# Tuning a nanobody against an HxlR-type protein

The target was an HxlR-type helix-turn-helix protein, from a family of DNA-binding regulators. The binding site combined helices, strands and loops, mixing hydrophobic side chains with charged ones.

Target sequence: MDEKIEVYSAPFEYTLSIIGGKWKMVIMFWLSKCKIMRYGELKKSVKGITHKMLSSQLKELESDDIIVRKEYHQVPPKVEYFLSEKGLSLMPILEEMCKWGSLNFEDTSCTELKK

Starting nanobody, numbered sequentially along its chain: QWQLVESGGGLVQAGGSLRLSCTASGRISSDYAMGWYRQTAGNEREWVAYILRNGIPIYADSVKGRFTISRDNAKNTVYLQMNSLKPEDTAVYYCAAGDKKSRSPLIEEGVASWGQGTPVTVSS

Co-folded model of the target and the binder:
Amino acid sequence: MDEKIEVYSAPFEYTLSIIGGKWKMVIMFWLSKCKIMRYGELKKSVKGITHKMLSSQLKELESDDIIVRKEYHQVPPKVEYFLSEKGLSLMPILEEMCKWGSLNFEDTSCTELKK
Amino acid sequence: QWQLVESGGGLVQAGGSLRLSCTASGRISSDYAMGWYRQTAGNEREWVAYILRNGIPIYADSVKGRFTISRDNAKNTVYLQMNSLKPEDTAVYYCAAGDKKSRSPLIEEGVASWGQGTPVTVSS
Repeated sequence: MDEKIEVYSAPFEYTLSIIGGKWKMVIMFWLSKCKIMRYGELKKSVKGITHKMLSSQLKELESDDIIVRKEYHQVPPKVEYFLSEKGLSLMPILEEMCKWGSLNFEDTSCTELKK
Repeated sequence: QWQLVESGGGLVQAGGSLRLSCTASGRISSDYAMGWYRQTAGNEREWVAYILRNGIPIYADSVKGRFTISRDNAKNTVYLQMNSLKPEDTAVYYCAAGDKKSRSPLIEEGVASWGQGTPVTVSS
């Protein structure tokens, strides 16, 4: 019983360790809809996030291979963020979360994001 | 290292359906994310649908609910079933295989192999 529980809870706990928290899934949802976003666009879109928090959340998401940070060595420097293949594989889960929210909140569709 | 051959394009009335096929020769396609881009004249190719290496299908918002991607590994073939077609779906459709080293098949730089393209025209 304990061995079976640990097997099933370990995958779920792993998933929470990757996408859990106040900000990560919101960042991922924006990237899933906008495909490619710059830091400033994310800061503007994710309401209430501080500069320090956004930076740390992006570093964690990159470290977990959920997003890719692409730096263009140009003047001025350009940095873009997008979902990795691992991050893209979570899109159906994010969509189901949004569908549930739509049914219970009765506000907006999952295909539209407010800026 | 392998070739991608599309078929199934053509002319269809709005509201109609088409099924595109993409057959890979050579290496087994299950080692790569496979999918479809489309391009209208004067525009960049845009991502439409992919089936990821782990089998999860993903879709661009503009086609969700209307298009279905599937894979037949025995035939090295990926299918795109396109239902409820709109004039806006008119484009040249390209089969694409992701780069095995790339971690993002939704960027053209992450595509290792392209088909020649199959035109789809949806008349109003």

At the start, the nanobody's CDR2 loop lay against the target helix bearing Glu85, Leu88, Ser89, Met91 and Pro92, while CDR3 reached target Ile36, Phe82 and Leu88. All structures and binding effects here were computed, not measured, and may be mistaken. Each mutant was made from and compared with the current lead, initially the starting nanobody.

## 1. Tyr59 and Arg103

Swapping tyrosine 59 to glutamine and arginine 103 to isoleucine left predicted binding about the same. Position 59, in CDR2, made no steady contact either way. In CDR3, Arg103 had formed a salt bridge with target Asp65 and a backbone hydrogen bond with Glu85. Isoleucine instead leaned on target Phe82, perhaps compensating. Neither swap was kept.

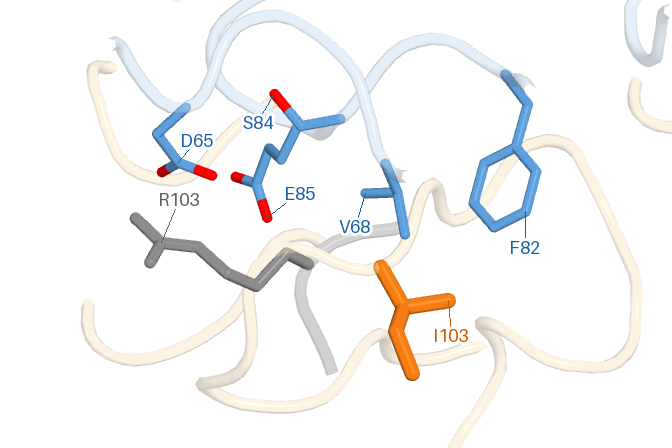
Arginine 103 (gray) to isoleucine (orange), with target residues including Asp65, Phe82 and Glu85 in blue. In every panel, a dashed line is a polar contact in that particular model; the discussion ignores those that don't recur across predictions.

## 2. Leu52 and Ile58

Changing leucine 52 to tyrosine and isoleucine 58 to phenylalanine brought a predicted loss. These CDR2 residues had shared the target helix, Leu52 against its Glu85, Leu88 and Ser89, and Ile58 against its Leu88 and Met91. Aromatic rings may have been too bulky, though the mutant could not be placed reliably.

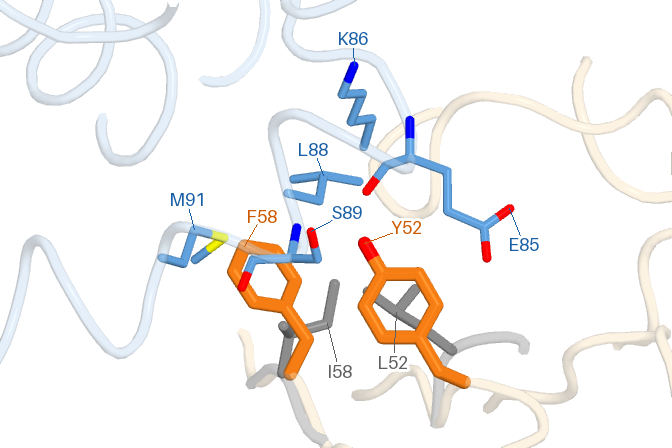
Leucine 52 to tyrosine and isoleucine 58 to phenylalanine, overlaid on the earlier pose by target Glu85, Leu88 and Met91.

## 3. Leu52 and Glu109

With leucine 52 to glycine and glutamate 109 to methionine, the modelled interaction got weaker, and no dependable pose emerged. Glycine removed the side chain that had rested on the target helix, whereas CDR3's Glu109 had only grazed target Lys70. That made glycine the likelier cause, without isolating it.

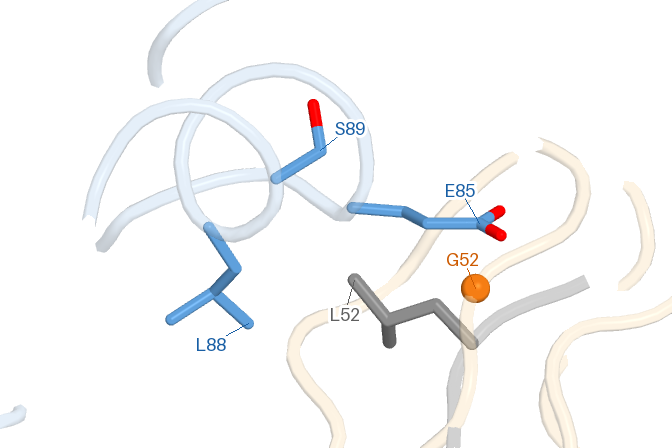
Leucine 52 to glycine, beside target Glu85, Leu88 and Ser89.

## 4. Ile56

Swapping isoleucine 56 to methionine was predicted to impair binding. This CDR2 residue had nestled against target Ser89 and Pro92. The mutant's placement was uncertain, but a compact, branched side chain may have suited that surface better than a long, flexible one.

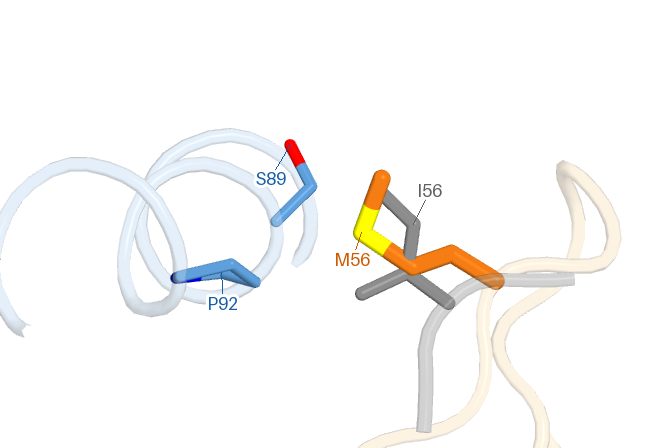
Isoleucine 56 to methionine, with target Ser89 and Pro92.

## 5. Leu52 and Leu106

The mutant combining leucine 52 to asparagine and leucine 106 to valine was less likely to bind, by the model. The leucines had converged on target Leu88 from CDR2 and CDR3. Making one polar and shortening the other plausibly loosened this hydrophobic cluster, although the new contacts were unresolved.

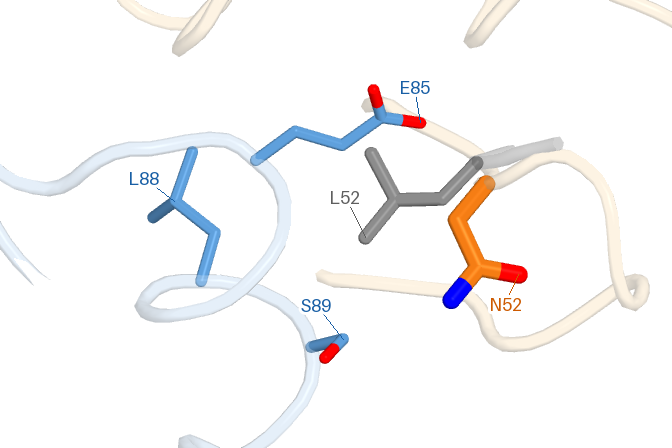
Leucine 52 to asparagine, near target Glu85, Leu88 and Ser89.

## 6. Ile58

Trimming isoleucine 58 to valine made little predicted difference. Where isoleucine had pressed against target Leu88 and Met91, valine only brushed Leu88, and framework Trp47 lost contact with target Lys35. Retaining isoleucine's branching next to the backbone may have made this tolerable. The current lead stayed.

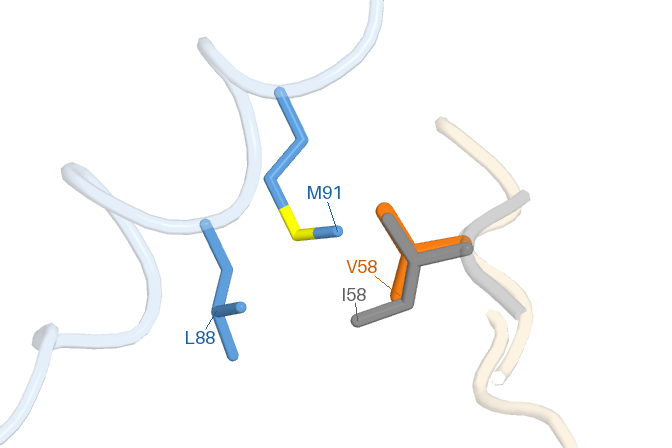
Isoleucine 58 to valine, with target Leu88 and Met91.

## 7. Arg53 and Ile58

Together, arginine 53 to alanine and isoleucine 58 to phenylalanine were predicted to diminish binding. Alanine could not reproduce the salt bridge from CDR2's Arg53 to target Glu85, and phenylalanine may have crowded target Leu88 and Met91. No trustworthy pose resulted, and either swap could have been responsible.

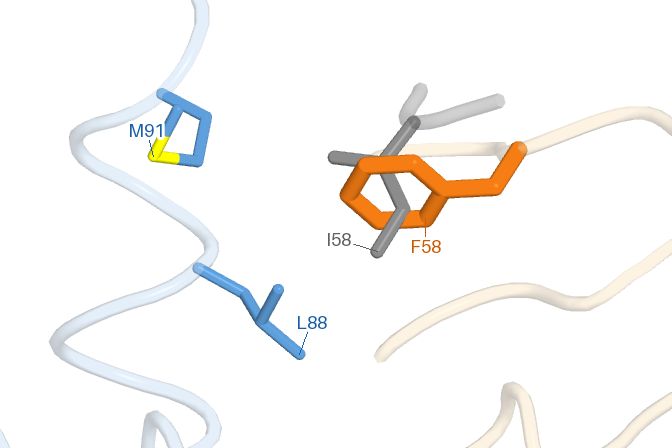
Isoleucine 58 to phenylalanine, beside target Leu88 and Met91.

## 8. Ile58

Changing isoleucine 58 to leucine gave a predicted loss and left the pose uncertain. Leucine matches isoleucine in size but branches farther from the backbone. Since valine had been tolerated, shape seemed to matter more than volume against target Leu88 and Met91.

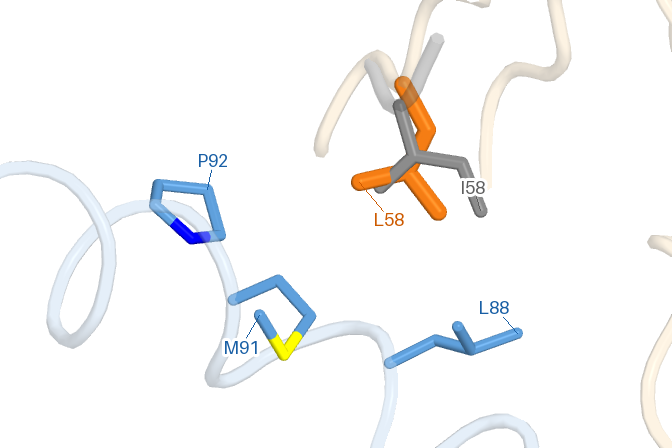
Isoleucine 58 to leucine, near target Leu88, Met91 and Pro92.

## 9. Ser102

Swapping serine 102 to arginine was predicted to improve binding. Serine had made no steady contact from CDR3, and arginine merely skimmed target Phe82, but the pose shifted. Binder Ile58 reached target Pro92, while binder Arg103 gained a hydrogen bond to target Tyr72, also nearing the like-charged Lys78. Binder Ile107 left target Phe82. The benefit therefore looked indirect, and this mutant became the current lead.

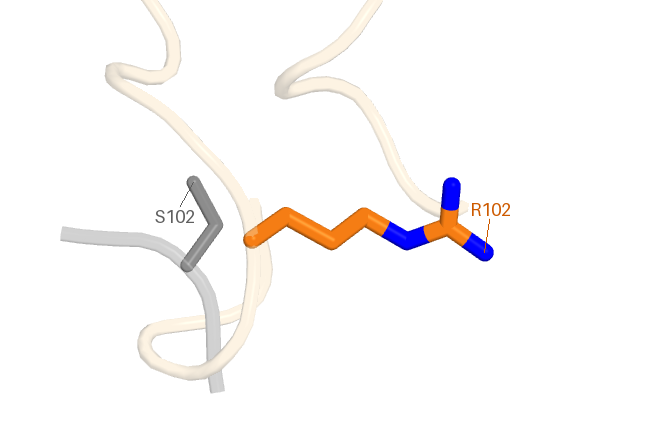
Serine 102 to arginine, with the old binder overlaid on the new pose.

## 10. Ala33

Changing alanine 33 to arginine caused a large predicted loss. This CDR1 alanine had lightly touched target Glu85. Arginine might have offered a salt bridge, but no reliable pose emerged, suggesting too little room for it.

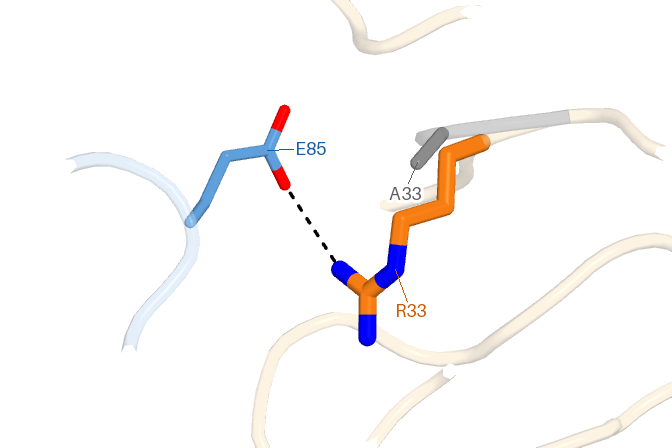
Alanine 33 to arginine, beside target Glu85.

## 11. Arg103

With arginine 103 to leucine, the modelled interaction got much weaker. Arginine had rested on target Ile36, hydrogen-bonded to Tyr72 and formed a salt bridge with Glu80. Leucine contacted only target Phe82, and a new salt bridge from binder Arg102 to target Asp65 did not compensate. Mutant 1 had tolerated losing Arg103, so its value apparently depended on the shifted pose.

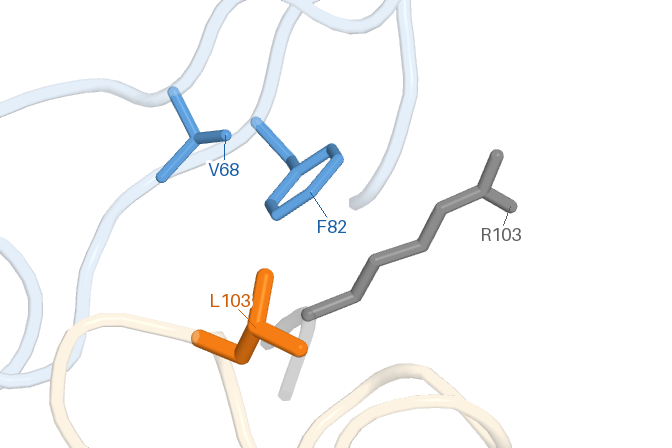
Arginine 103 to leucine near target Val68 and Phe82, with the old binder overlaid on the new pose.

## 12. Arg53 and Ile107

Swapping arginine 53 to glycine and isoleucine 107 to tyrosine made the nanobody far less likely to bind, by the model. Glycine gave up the salt bridge to target Glu85, while tyrosine added bulk where CDR3 had met target Lys35 and Ile36. The pose was uncertain, and the two effects could not be separated.

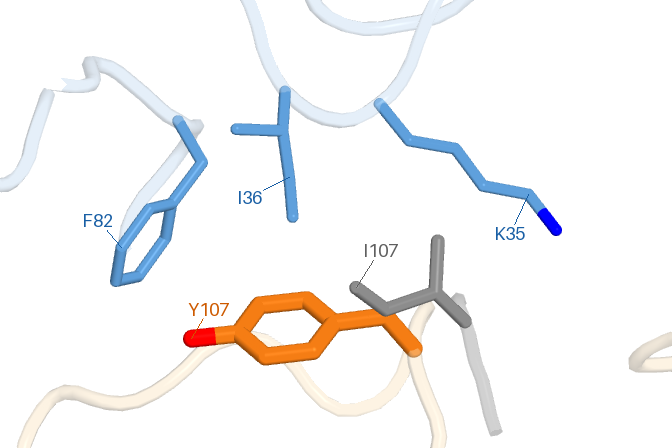
Isoleucine 107 to tyrosine, with target Lys35, Ile36 and Phe82.

## 13. Leu106

Reducing leucine 106 to glycine was predicted to impair binding severely. Leucine had lain against target Lys35 and Leu88, and the mutant found no convincing placement. Glycine probably both removed hydrophobic contact and loosened CDR3.

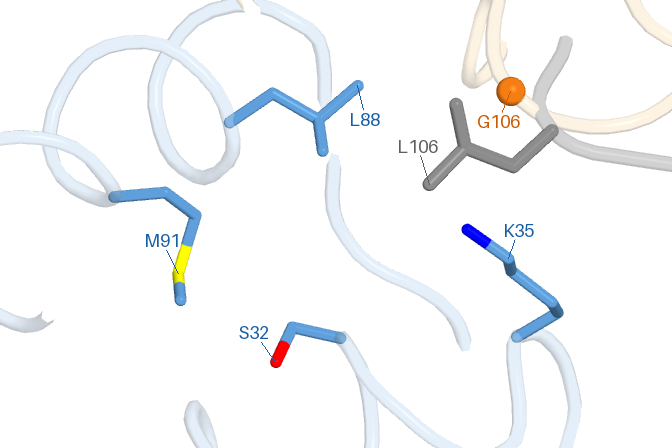
Leucine 106 to glycine, among target Ser32, Lys35, Leu88 and Met91.

## 14. Arg102 and Ser104

A predicted loss followed from arginine 102 to tyrosine and serine 104 to tyrosine. Tyr102 only brushed target Val68, Lys70 and Phe82, while Tyr104 kept serine's contact with target Phe82 and added Lys35 and Ile36. Between them, however, Arg103 lost its bonds to target Tyr72 and Glu80, which may have outweighed the extra packing.

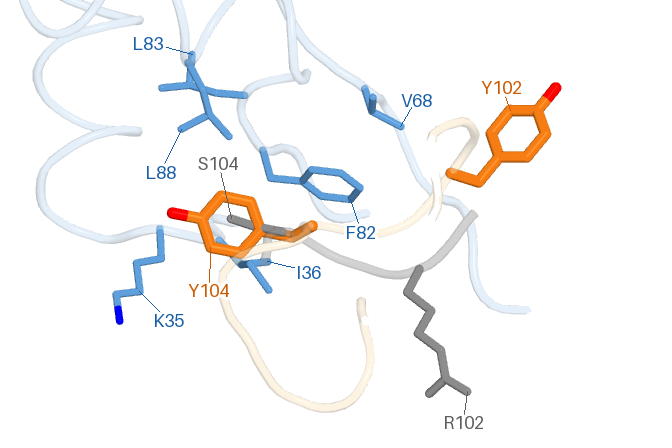
Arginine 102 and serine 104 to tyrosine, near target Lys35, Ile36, Val68 and Phe82.

## 15. Lys101

Changing lysine 101 to aspartate was predicted to boost binding. This CDR3 position barely reached target Lys70 before or after, so no new contact explained the gain. Replacing a positive charge with a negative one near that lysine may have eased repulsion. The swap joined Arg102 in the current lead.

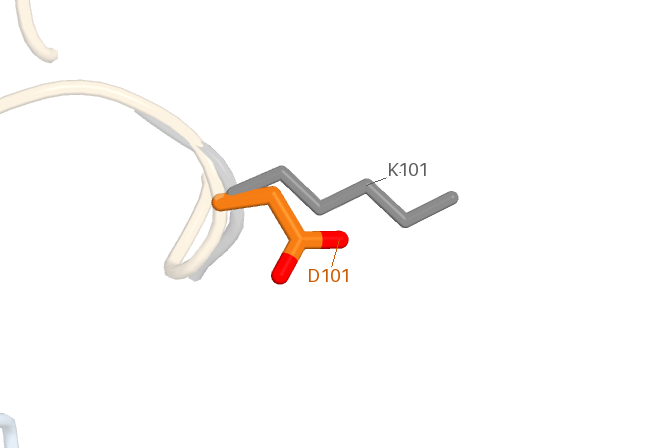
Lysine 101 to aspartate, with no target residue close enough to show.

## 16. Leu52

Swapping leucine 52 to glutamate produced a large predicted loss, with no dependable pose. It put a negative charge where leucine had met target Glu85, Leu88 and Ser89. Repulsion from Glu85 and the cost of burying a charge were both plausible causes.

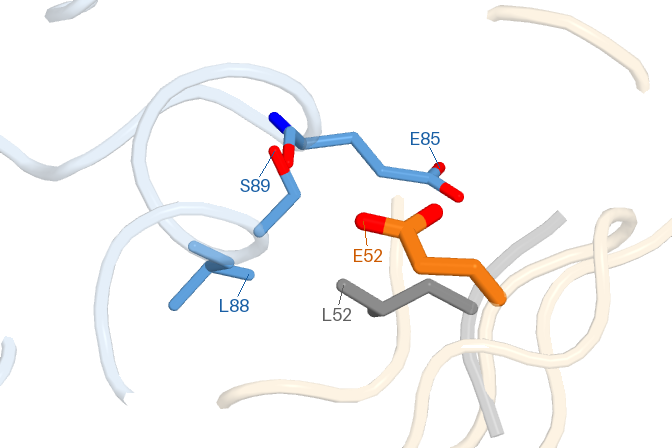
Leucine 52 to glutamate, overlaid on the earlier pose by target Glu85, Leu88 and Ser89.

## 17. Arg102

With arginine 102 to glutamine, the modelled interaction held roughly steady. Arginine had grazed target Lys70 and Phe82, and glutamine grazed only Phe82. Positive charge thus seemed dispensable here, though the current lead kept arginine.

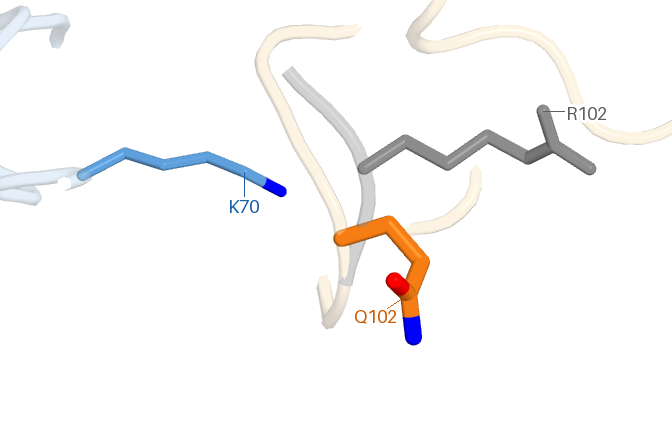
Arginine 102 to glutamine, beside target Lys70.

## 18. Ser104

Changing serine 104 to phenylalanine was predicted to diminish binding sharply. Serine had tucked against target Ile36 and Phe82, whereas the ring only skimmed Phe82 and Leu83 in a shifted pose. Binder Trp47 lost target Met91, and binder Arg103 again lost target Tyr72 and Glu80. As with tyrosine, bulk here appeared to dislodge the neighbouring arginine.

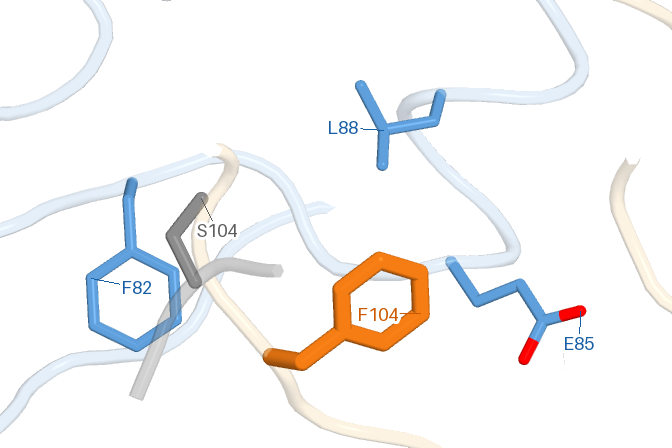
Serine 104 to phenylalanine near target Phe82, Glu85 and Leu88, with the old binder overlaid on the new pose.

## 19. Ser29 and Lys100

Swapping serine 29 to isoleucine and lysine 100 to proline gave a predicted gain, and both swaps were kept. Neither position, in CDR1 and CDR3 respectively, steadily touched the target before or after, so contacts did not explain it. Proline may have stiffened CDR3, but neither swap was tested alone.

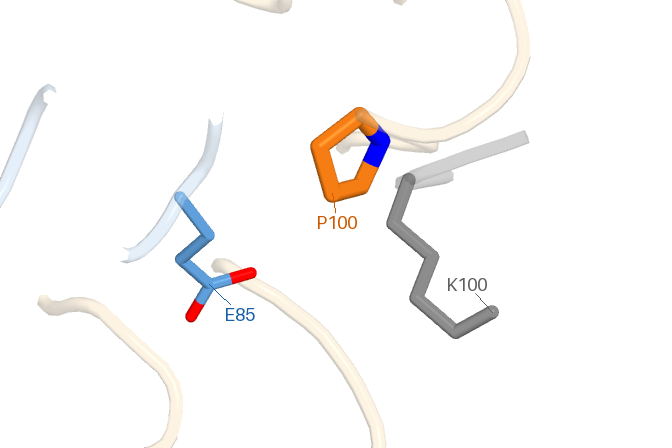
Lysine 100 to proline, with target Glu85.

## What this target wants from a binder

The best design carried Ile29, Pro100, Asp101 and Arg102. It was far more likely to bind than the start, by the model, though confidence in its interface was moderate.

Final sequence: QWQLVESGGGLVQAGGSLRLSCTASGRIISDYAMGWYRQTAGNEREWVAYILRNGIPIYADSVKGRFTISRDNAKNTVYLQMNSLKPEDTAVYYCAAGDPDRRSPLIEEGVASWGQGTPVTVSS

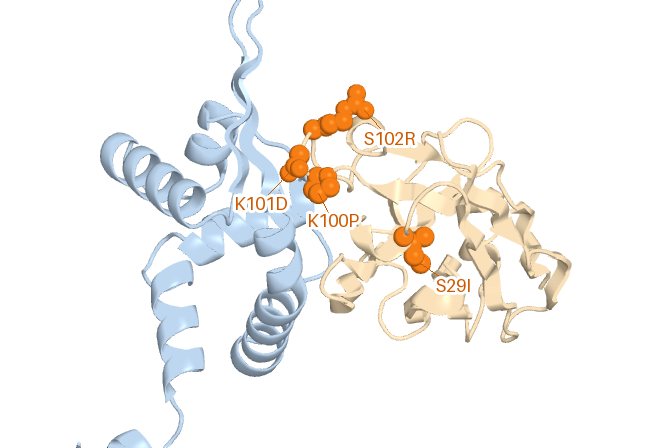
The final complex, with the target pale blue, the binder pale orange and changed side chains as orange spheres.

The predictions favored aliphatic side chains along the target helix from Leu88 to Pro92: binder Leu52, Ile56, Leu106, and isoleucine or valine at 58. They also favored a small residue at binder 104 beside target Ile36 and Phe82. Binder Trp47, Pro105 and Ile107 added packing but were never tested individually.

Around this core, the preferred design paired binder Arg53 with target Glu85, and binder Arg103 with target Tyr72 and Glu80. Binder Asp101 ended with a backbone hydrogen bond to target Lys70, while the untested framework residues Asp61 and Lys64 formed salt bridges with target Lys33 and Glu95.

The predictions argued against replacing binder Leu52, stripping Arg103 or Leu106 of their contacts, adding bulk at 33 or 104, and altering the branching at 56 or 58. Predicted gains came from preserving that core and adjusting loop positions with little or no direct contact.